Scientist: The target is the UPF0735 ACT domain-containing protein Helmi_18680 from Heliobacterium modesticaldum: MNDGGKRFYLVDGDILPEAILKTALVNEMLAKGEVTKVSEAVEKVGLSRSAYYKYKDGVLPFREPGRSNIVSVSLLLEHHPGILSRVLNTVAAMEGNILTINQSVPEKGLAPVAFVLDRSRMSVDLPRLLAELRQLTGVRSAQLVGSEEE

The starting minibinder, 74 residues long, is: GPLTEKEKAAILKAADLLADANGFFGSFSFSKDGMLVRVFDNKKKKLILELDLKGKADLAEARRRIAEQAKKHQ

All structures and changes in binding here are predicted, not measured.

In the first step, how do the binder substitutions D16M and S29Y change affinity for the target?

Colleague: They probably leave it just as poor. Methionine replaces an acid in the binder's first helix, and tyrosine adds a ring to its first strand. Neither design has a reliable placement on the target, so there are no contacts to compare. The start remains the template, the best design so far, on which each step builds.

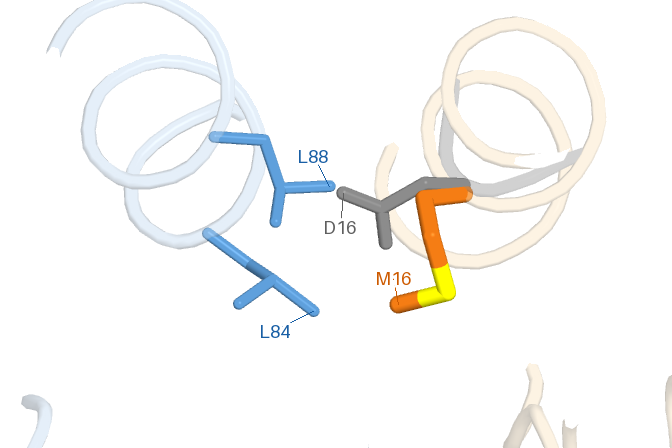
D16M near target L84 and L88, with the old binder laid onto the new pose, the old side chain gray, the new one orange and target residues blue. Each close-up shows one of several predicted models, with close polar atoms joined by dashes; the text follows the consensus of the predictions, so the two can differ.

Scientist: Is D16Y with S29N enhancing, neutral or detrimental?

Colleague: Neutral, by prediction. The same two positions now carry an aromatic ring and a small amide, and the binder's placement stays uncertain.

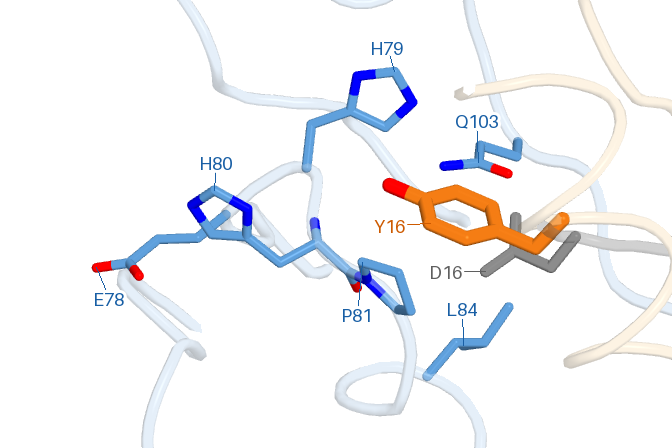
D16Y beside target H79, H80, P81, L84 and Q103.

Scientist: Is the A9H variant worse at binding than the template?

Colleague: No, it is predicted to be equally weak. A larger, polar side chain in the first helix still gives no dependable binding arrangement.

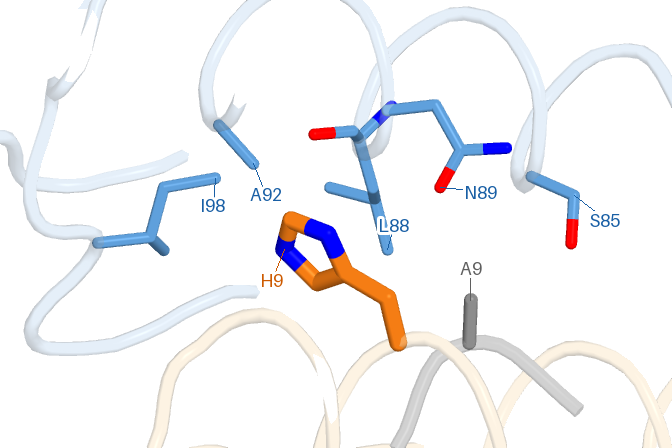
A9H with target S85, L88, N89, A92 and I98.

Scientist: Does D20L with S29E help, hurt or do neither?

Colleague: It helps predicted binding, and this variant becomes the template. The binder now has a credible position. Its L20, in the first helix, lies against target loop residues H79, H80 and P81, with a backbone hydrogen bond to H79, while its E29 rests on target T100. Leucine plausibly suits those loop rings better than aspartate, whose charge is costly to bury, but neither substitution is tested alone.

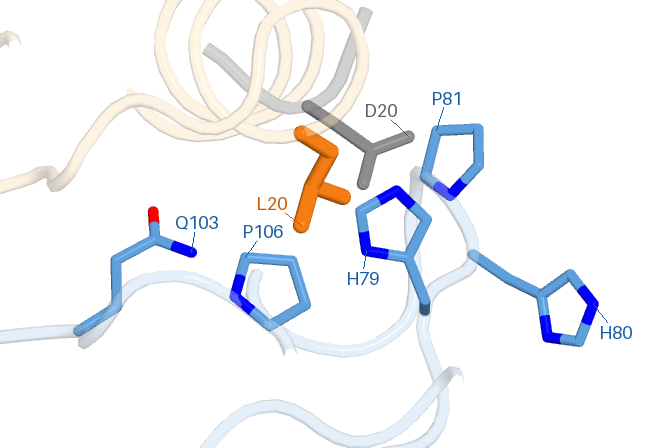
D20L among target H79, H80, P81, Q103 and P106.

Scientist: Would G23M and F25Q compromise the binder's hold?

Colleague: Yes, the predicted hold weakens. In the template, binder loop residue G23 grazes target V105, and F25 in the binder's strand leans on target S104. With methionine and glutamine there, the placement becomes unreliable again, so contacts cannot say which is responsible. Neither is kept.

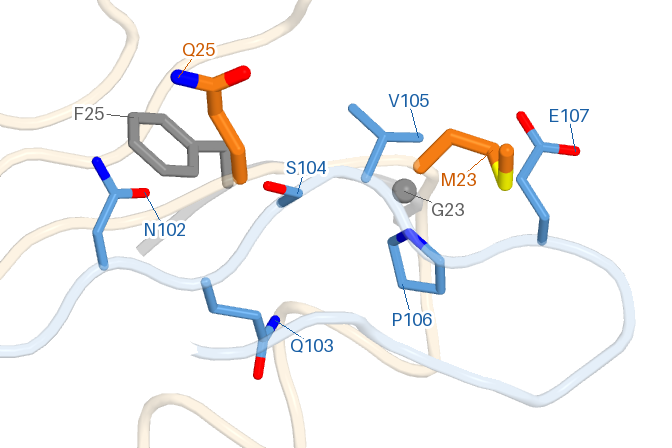
F25Q and G23M along the target stretch from N102 to E107.

Scientist: Do E5I, G23K and G26A together impair binding?

Colleague: No, they greatly improve predicted binding, and all three enter the template. Binder E5 only skims target A92, whereas I5 sits against both L88 and A92 on the target helix, a sensible nonpolar match. Binder K23 lightly brushes target V105 and P106. Binder A26 keeps glycine's backbone hydrogen bond with target Q103 and, being less flexible, may steady the strand. Binder L20 also gains contact with target Q103 and P106. The credit belongs to the set.

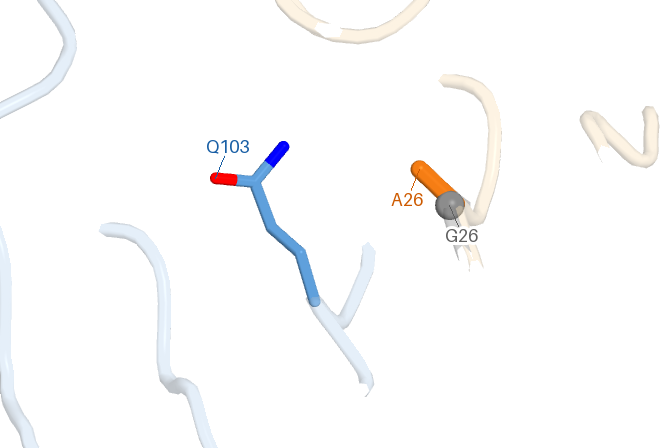
G26A next to target Q103.

Scientist: How do L12V, D16E and A26S change affinity?

Colleague: They probably lower it, so the template stands. In the binder's helix, the shorter V12 keeps target L84 but loses S85. Binder E16 trades aspartate's hydrogen bond to target Q103 for bonds to the backbone of target G82 and L84. Binder S26 preserves the strand pairing. Elsewhere, binder F30 gains contact with target L99, but binder L20 loses its bond to target H79, suggesting that the helix sits differently.

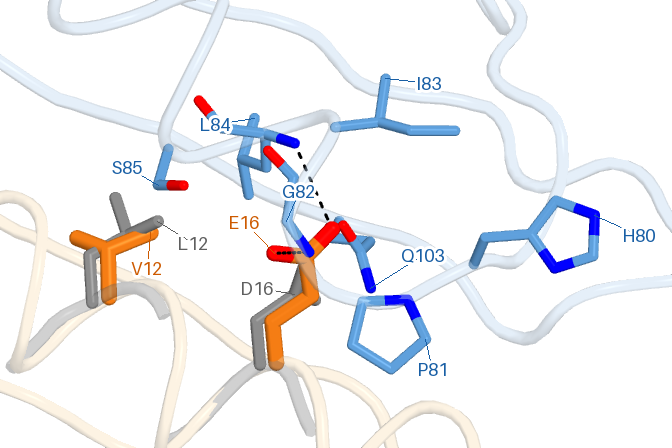
D16E and L12V with target H80 through S85 and Q103.

Scientist: How would you classify A26S alone?

Colleague: As neutral in the prediction, so alanine stays. The bond to target Q103 runs between backbones, and serine makes it too. Binder K13 and D16 pick up target P81 without evident benefit. This points to the helix substitutions as the likely cause of the previous loss.

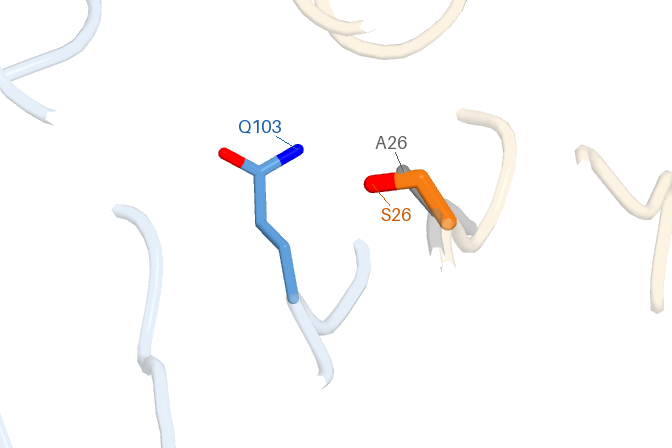
A26S beside target Q103.

Scientist: Is the variant with K13Y, L17W and A21S worse than the template?

Colleague: Yes, its computed binding is worse. Along the binder's helix, Y13 adds target S85 to lysine's contact with G82, and S21 stays marginal near target H79. Binder L17 rests on target P81, but tryptophan finds no lasting contact, perhaps because it is too bulky. Binder A9 and L12 gain interactions, while binder D16 loses target L84 and Q103, and binder L20 stops packing against target H79. No single substitution can be blamed.

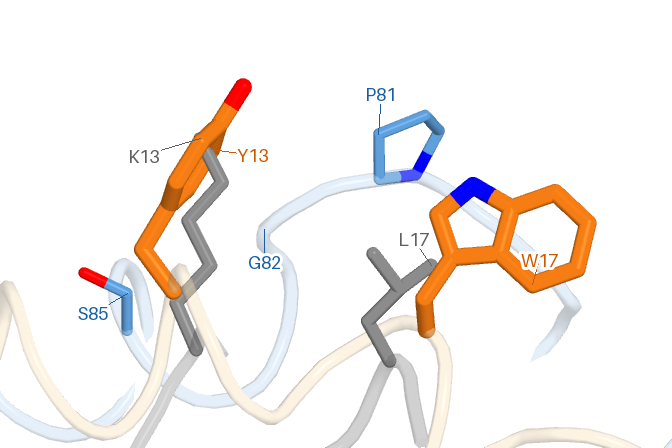
K13Y and L17W near target P81, G82 and S85.

Scientist: How do you rate F25T?

Colleague: It is predicted to help slightly, and it joins the template. Binder F25 lies across target N102, Q103 and S104, while threonine keeps only S104. Binder S27 also loses a hydrogen bond to target N102, so the contacts don't explain the gain. Threonine's branched side chain favors strands, which might contribute.

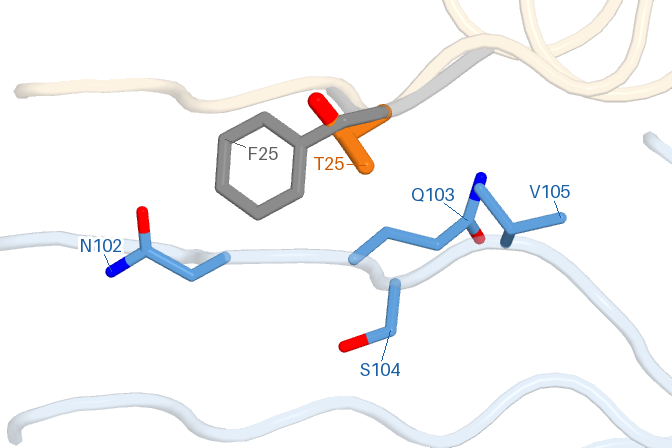
F25T alongside target N102, Q103, S104 and V105.

Scientist: Would I5W loosen the hold on the target?

Colleague: Yes, it is expected to, and isoleucine stays. In this template binder I5 sits on target A92, while tryptophan spreads over L88, N89 and A92. Touching more residues need not mean fitting better, and the large, rigid ring may sit awkwardly against the target helix.

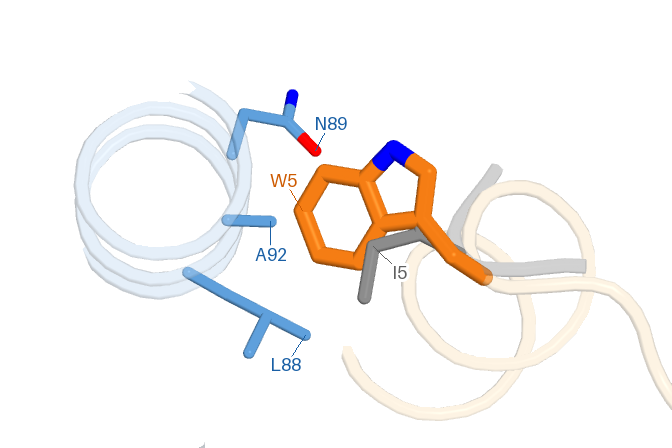
I5W with target L88, N89 and A92.

Scientist: Do K8R and E29K impair binding?

Colleague: No, predicted binding is left about the same, and the template is unchanged. Either basic residue at binder position 8 only grazes target L88. Binder E29 skims target L99 and T100, whereas lysine settles against T100, and binder L20 loses target P106. Tolerating a charge reversal suggests that charge at position 29 matters little.

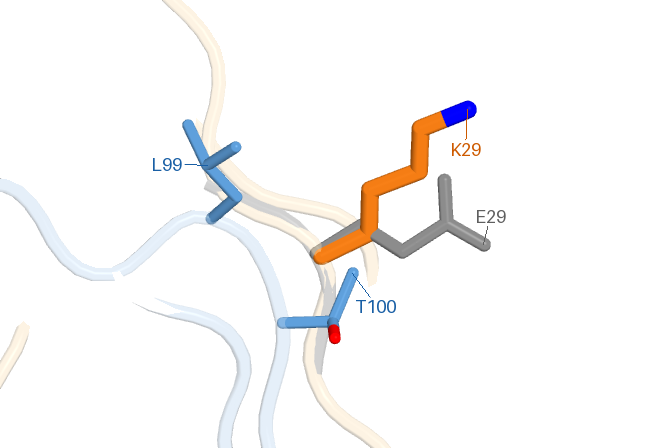
E29K near target L99 and T100.

Scientist: What do S27V and F28M do to affinity?

Colleague: They are predicted to lower it sharply. Binder position 27 stays at the fringe of target I101 and N102. Binder M28 retains the backbone hydrogen bond with target I101 but loses phenylalanine's packing against it. Binder T25 also leaves target S104, and binder L20 loses its bond to target H79. The flat ring may brace the interface better than a flexible chain, though valine could share the blame.

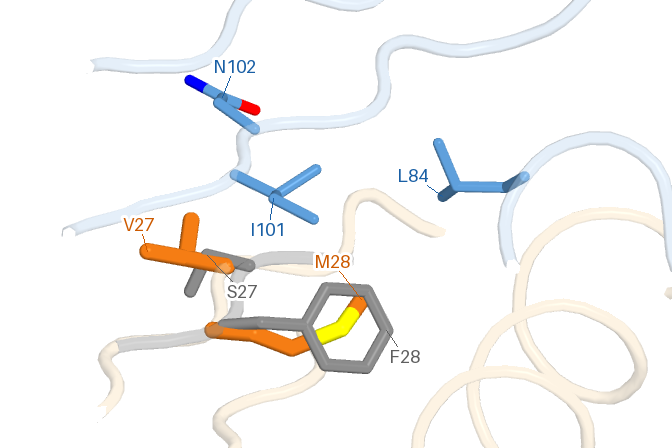
F28M and S27V with target L84, I101 and N102.

Scientist: Is F24N with A26N enhancing, neutral or detrimental?

Colleague: Strongly detrimental to modelled affinity. Binder N24, like the phenylalanine it replaces, only brushes the target loop around V105. Binder N26 adds hydrogen bonds and packing with target Q103, yet binder D16 loses target L84, and binder L20 loses target P106 and its bond to H79. Asparagine might crowd a spot where alanine and serine fit, or removing F24 might unsettle the binder's own loop.

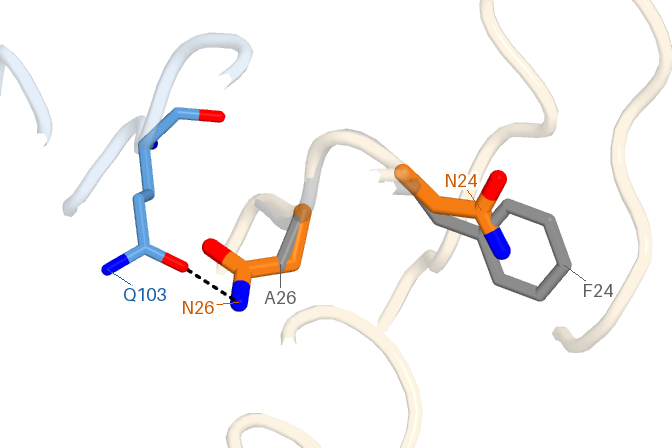
A26N and F24N with target Q103.

Scientist: Is L12V with D16E, and nothing else, worse than the template?

Colleague: Yes, predicted binding is far worse. Binder V12 again gives up target S85. Binder E16 abandons target Q103 and bonds to the backbone of G82, I83 and L84, while binder L20 loses target P106 and its bond to H79. An acid generally suits the exposed backbone amides at the start of a helix, but reaching them here may displace the binder. The two substitutions remain unseparated.

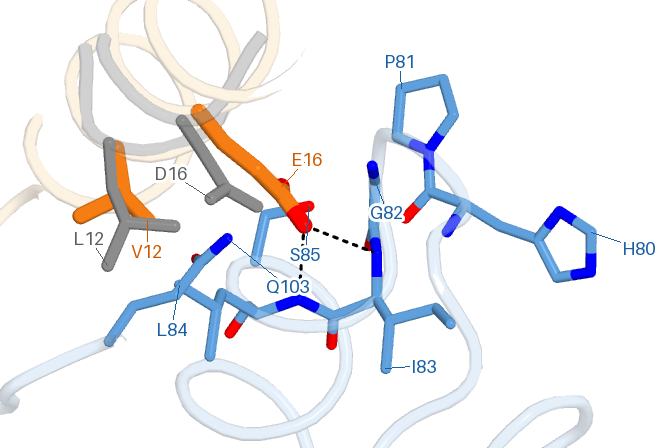
D16E and L12V around target P81, G82, I83, L84, S85 and Q103.

Scientist: Do K13N, S27M and F28M help or hurt?

Colleague: They hurt badly in the prediction. Binder N13 exchanges lysine's packing on target G82 and S85 for a hydrogen bond to the G82 backbone. Binder M27 meets target N102, and M28 this time keeps its packing against target I101. Meanwhile, binder D16 loses its bond to target Q103, and binder L20 loses target P106. Both variants carrying F28M fare poorly, but lost I101 contact cannot explain both, and both also replace S27.

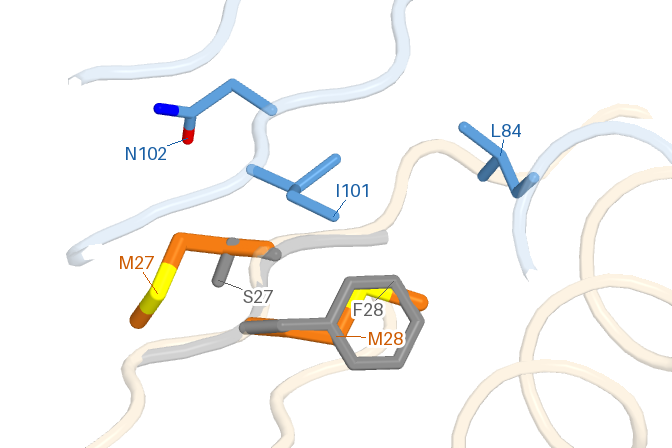
F28M and S27M beside target L84, I101 and N102.

Scientist: Would K23E compromise the hold?

Colleague: Unlikely; the modelled hold stays about the same, so lysine remains. Either side chain in this binder loop just skims target V105, which may be why charge makes little difference. New contacts from binder D16 and L20 to target P81 and H80, respectively, bring no clear advantage.

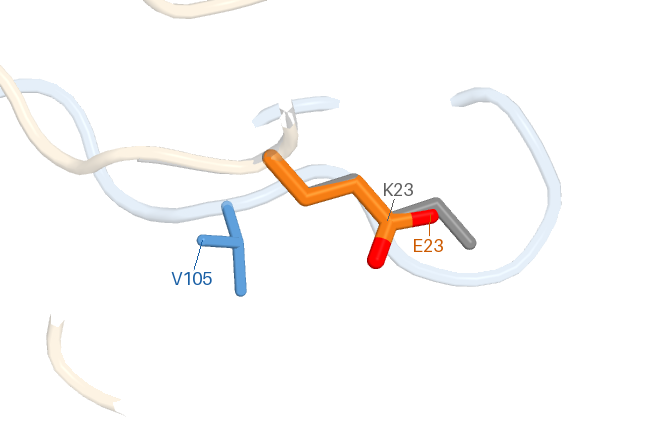
K23E near target V105.

Scientist: Do A9L and N42F impair binding?

Colleague: Yes, predicted binding is severely impaired. Both turn glancing contacts into closer ones, with binder L9 against target L88 and N89, and binder loop residue F42 against target V105. Although binder L12 and L20 gain neighbors, binder I5, D16 and L20 lose target A92, L84 and P106, respectively. The added bulk may lever the helix out of its seat.

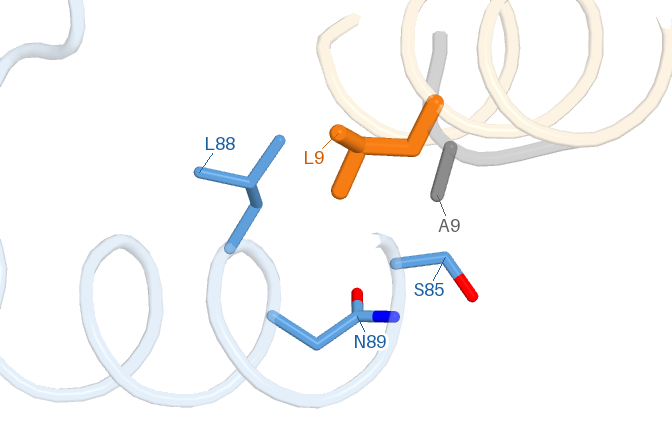
A9L facing target S85, L88 and N89.

Scientist: Which design comes out best overall?

Colleague: The template carrying E5I, D20L, G23K, F25T, G26A and S29E. It has a confidently modelled interface and is predicted to bind far better than the start. Its sequence is: GPLTIKEKAAILKAADLLALANKFTASFEFSKDGMLVRVFDNKKKKLILELDLKGKADLAEARRRIAEQAKKHQ

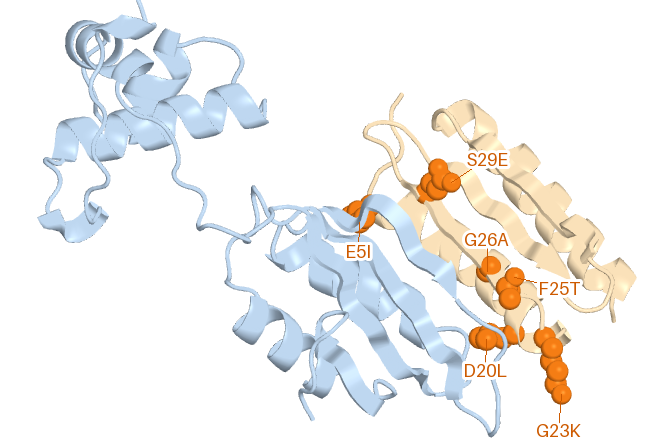
The whole final complex, with the target pale blue, the binder pale orange and side chains that differ from the start as orange spheres.

Scientist: What does this target want from a binder?

Colleague: The predictions favor a helix and a strand working together. The binder's helix offers medium-sized nonpolar side chains: I5 to target A92, L12 to L84 and S85, L17 to P81, and L20 to H79 and P106, with a backbone bond to H79. Between them, the long chain of binder K13 covers target G82 and S85, and the short acid D16 bonds to target Q103.

The binder's strand pairs its backbone at A26, F28 and F30 with target Q103, I101 and L99. The favored design has threonine at 25 against target S104, a small residue at 26, and aromatic rings at 28 and 30 against target I101, with F30 also covering target L88 and I98. Charge at binder positions 23 and 29 seems flexible.

The predictions disfavor tryptophan at binder position 5. From combined substitutions only, they also caution against bulk at 9, 17 and 42, asparagines at 24 and 26, L12V with D16E, and replacing S27 and F28 together. Extra local contacts often accompany weaker predicted binding when the existing contacts of binder D16 and L20 are disturbed.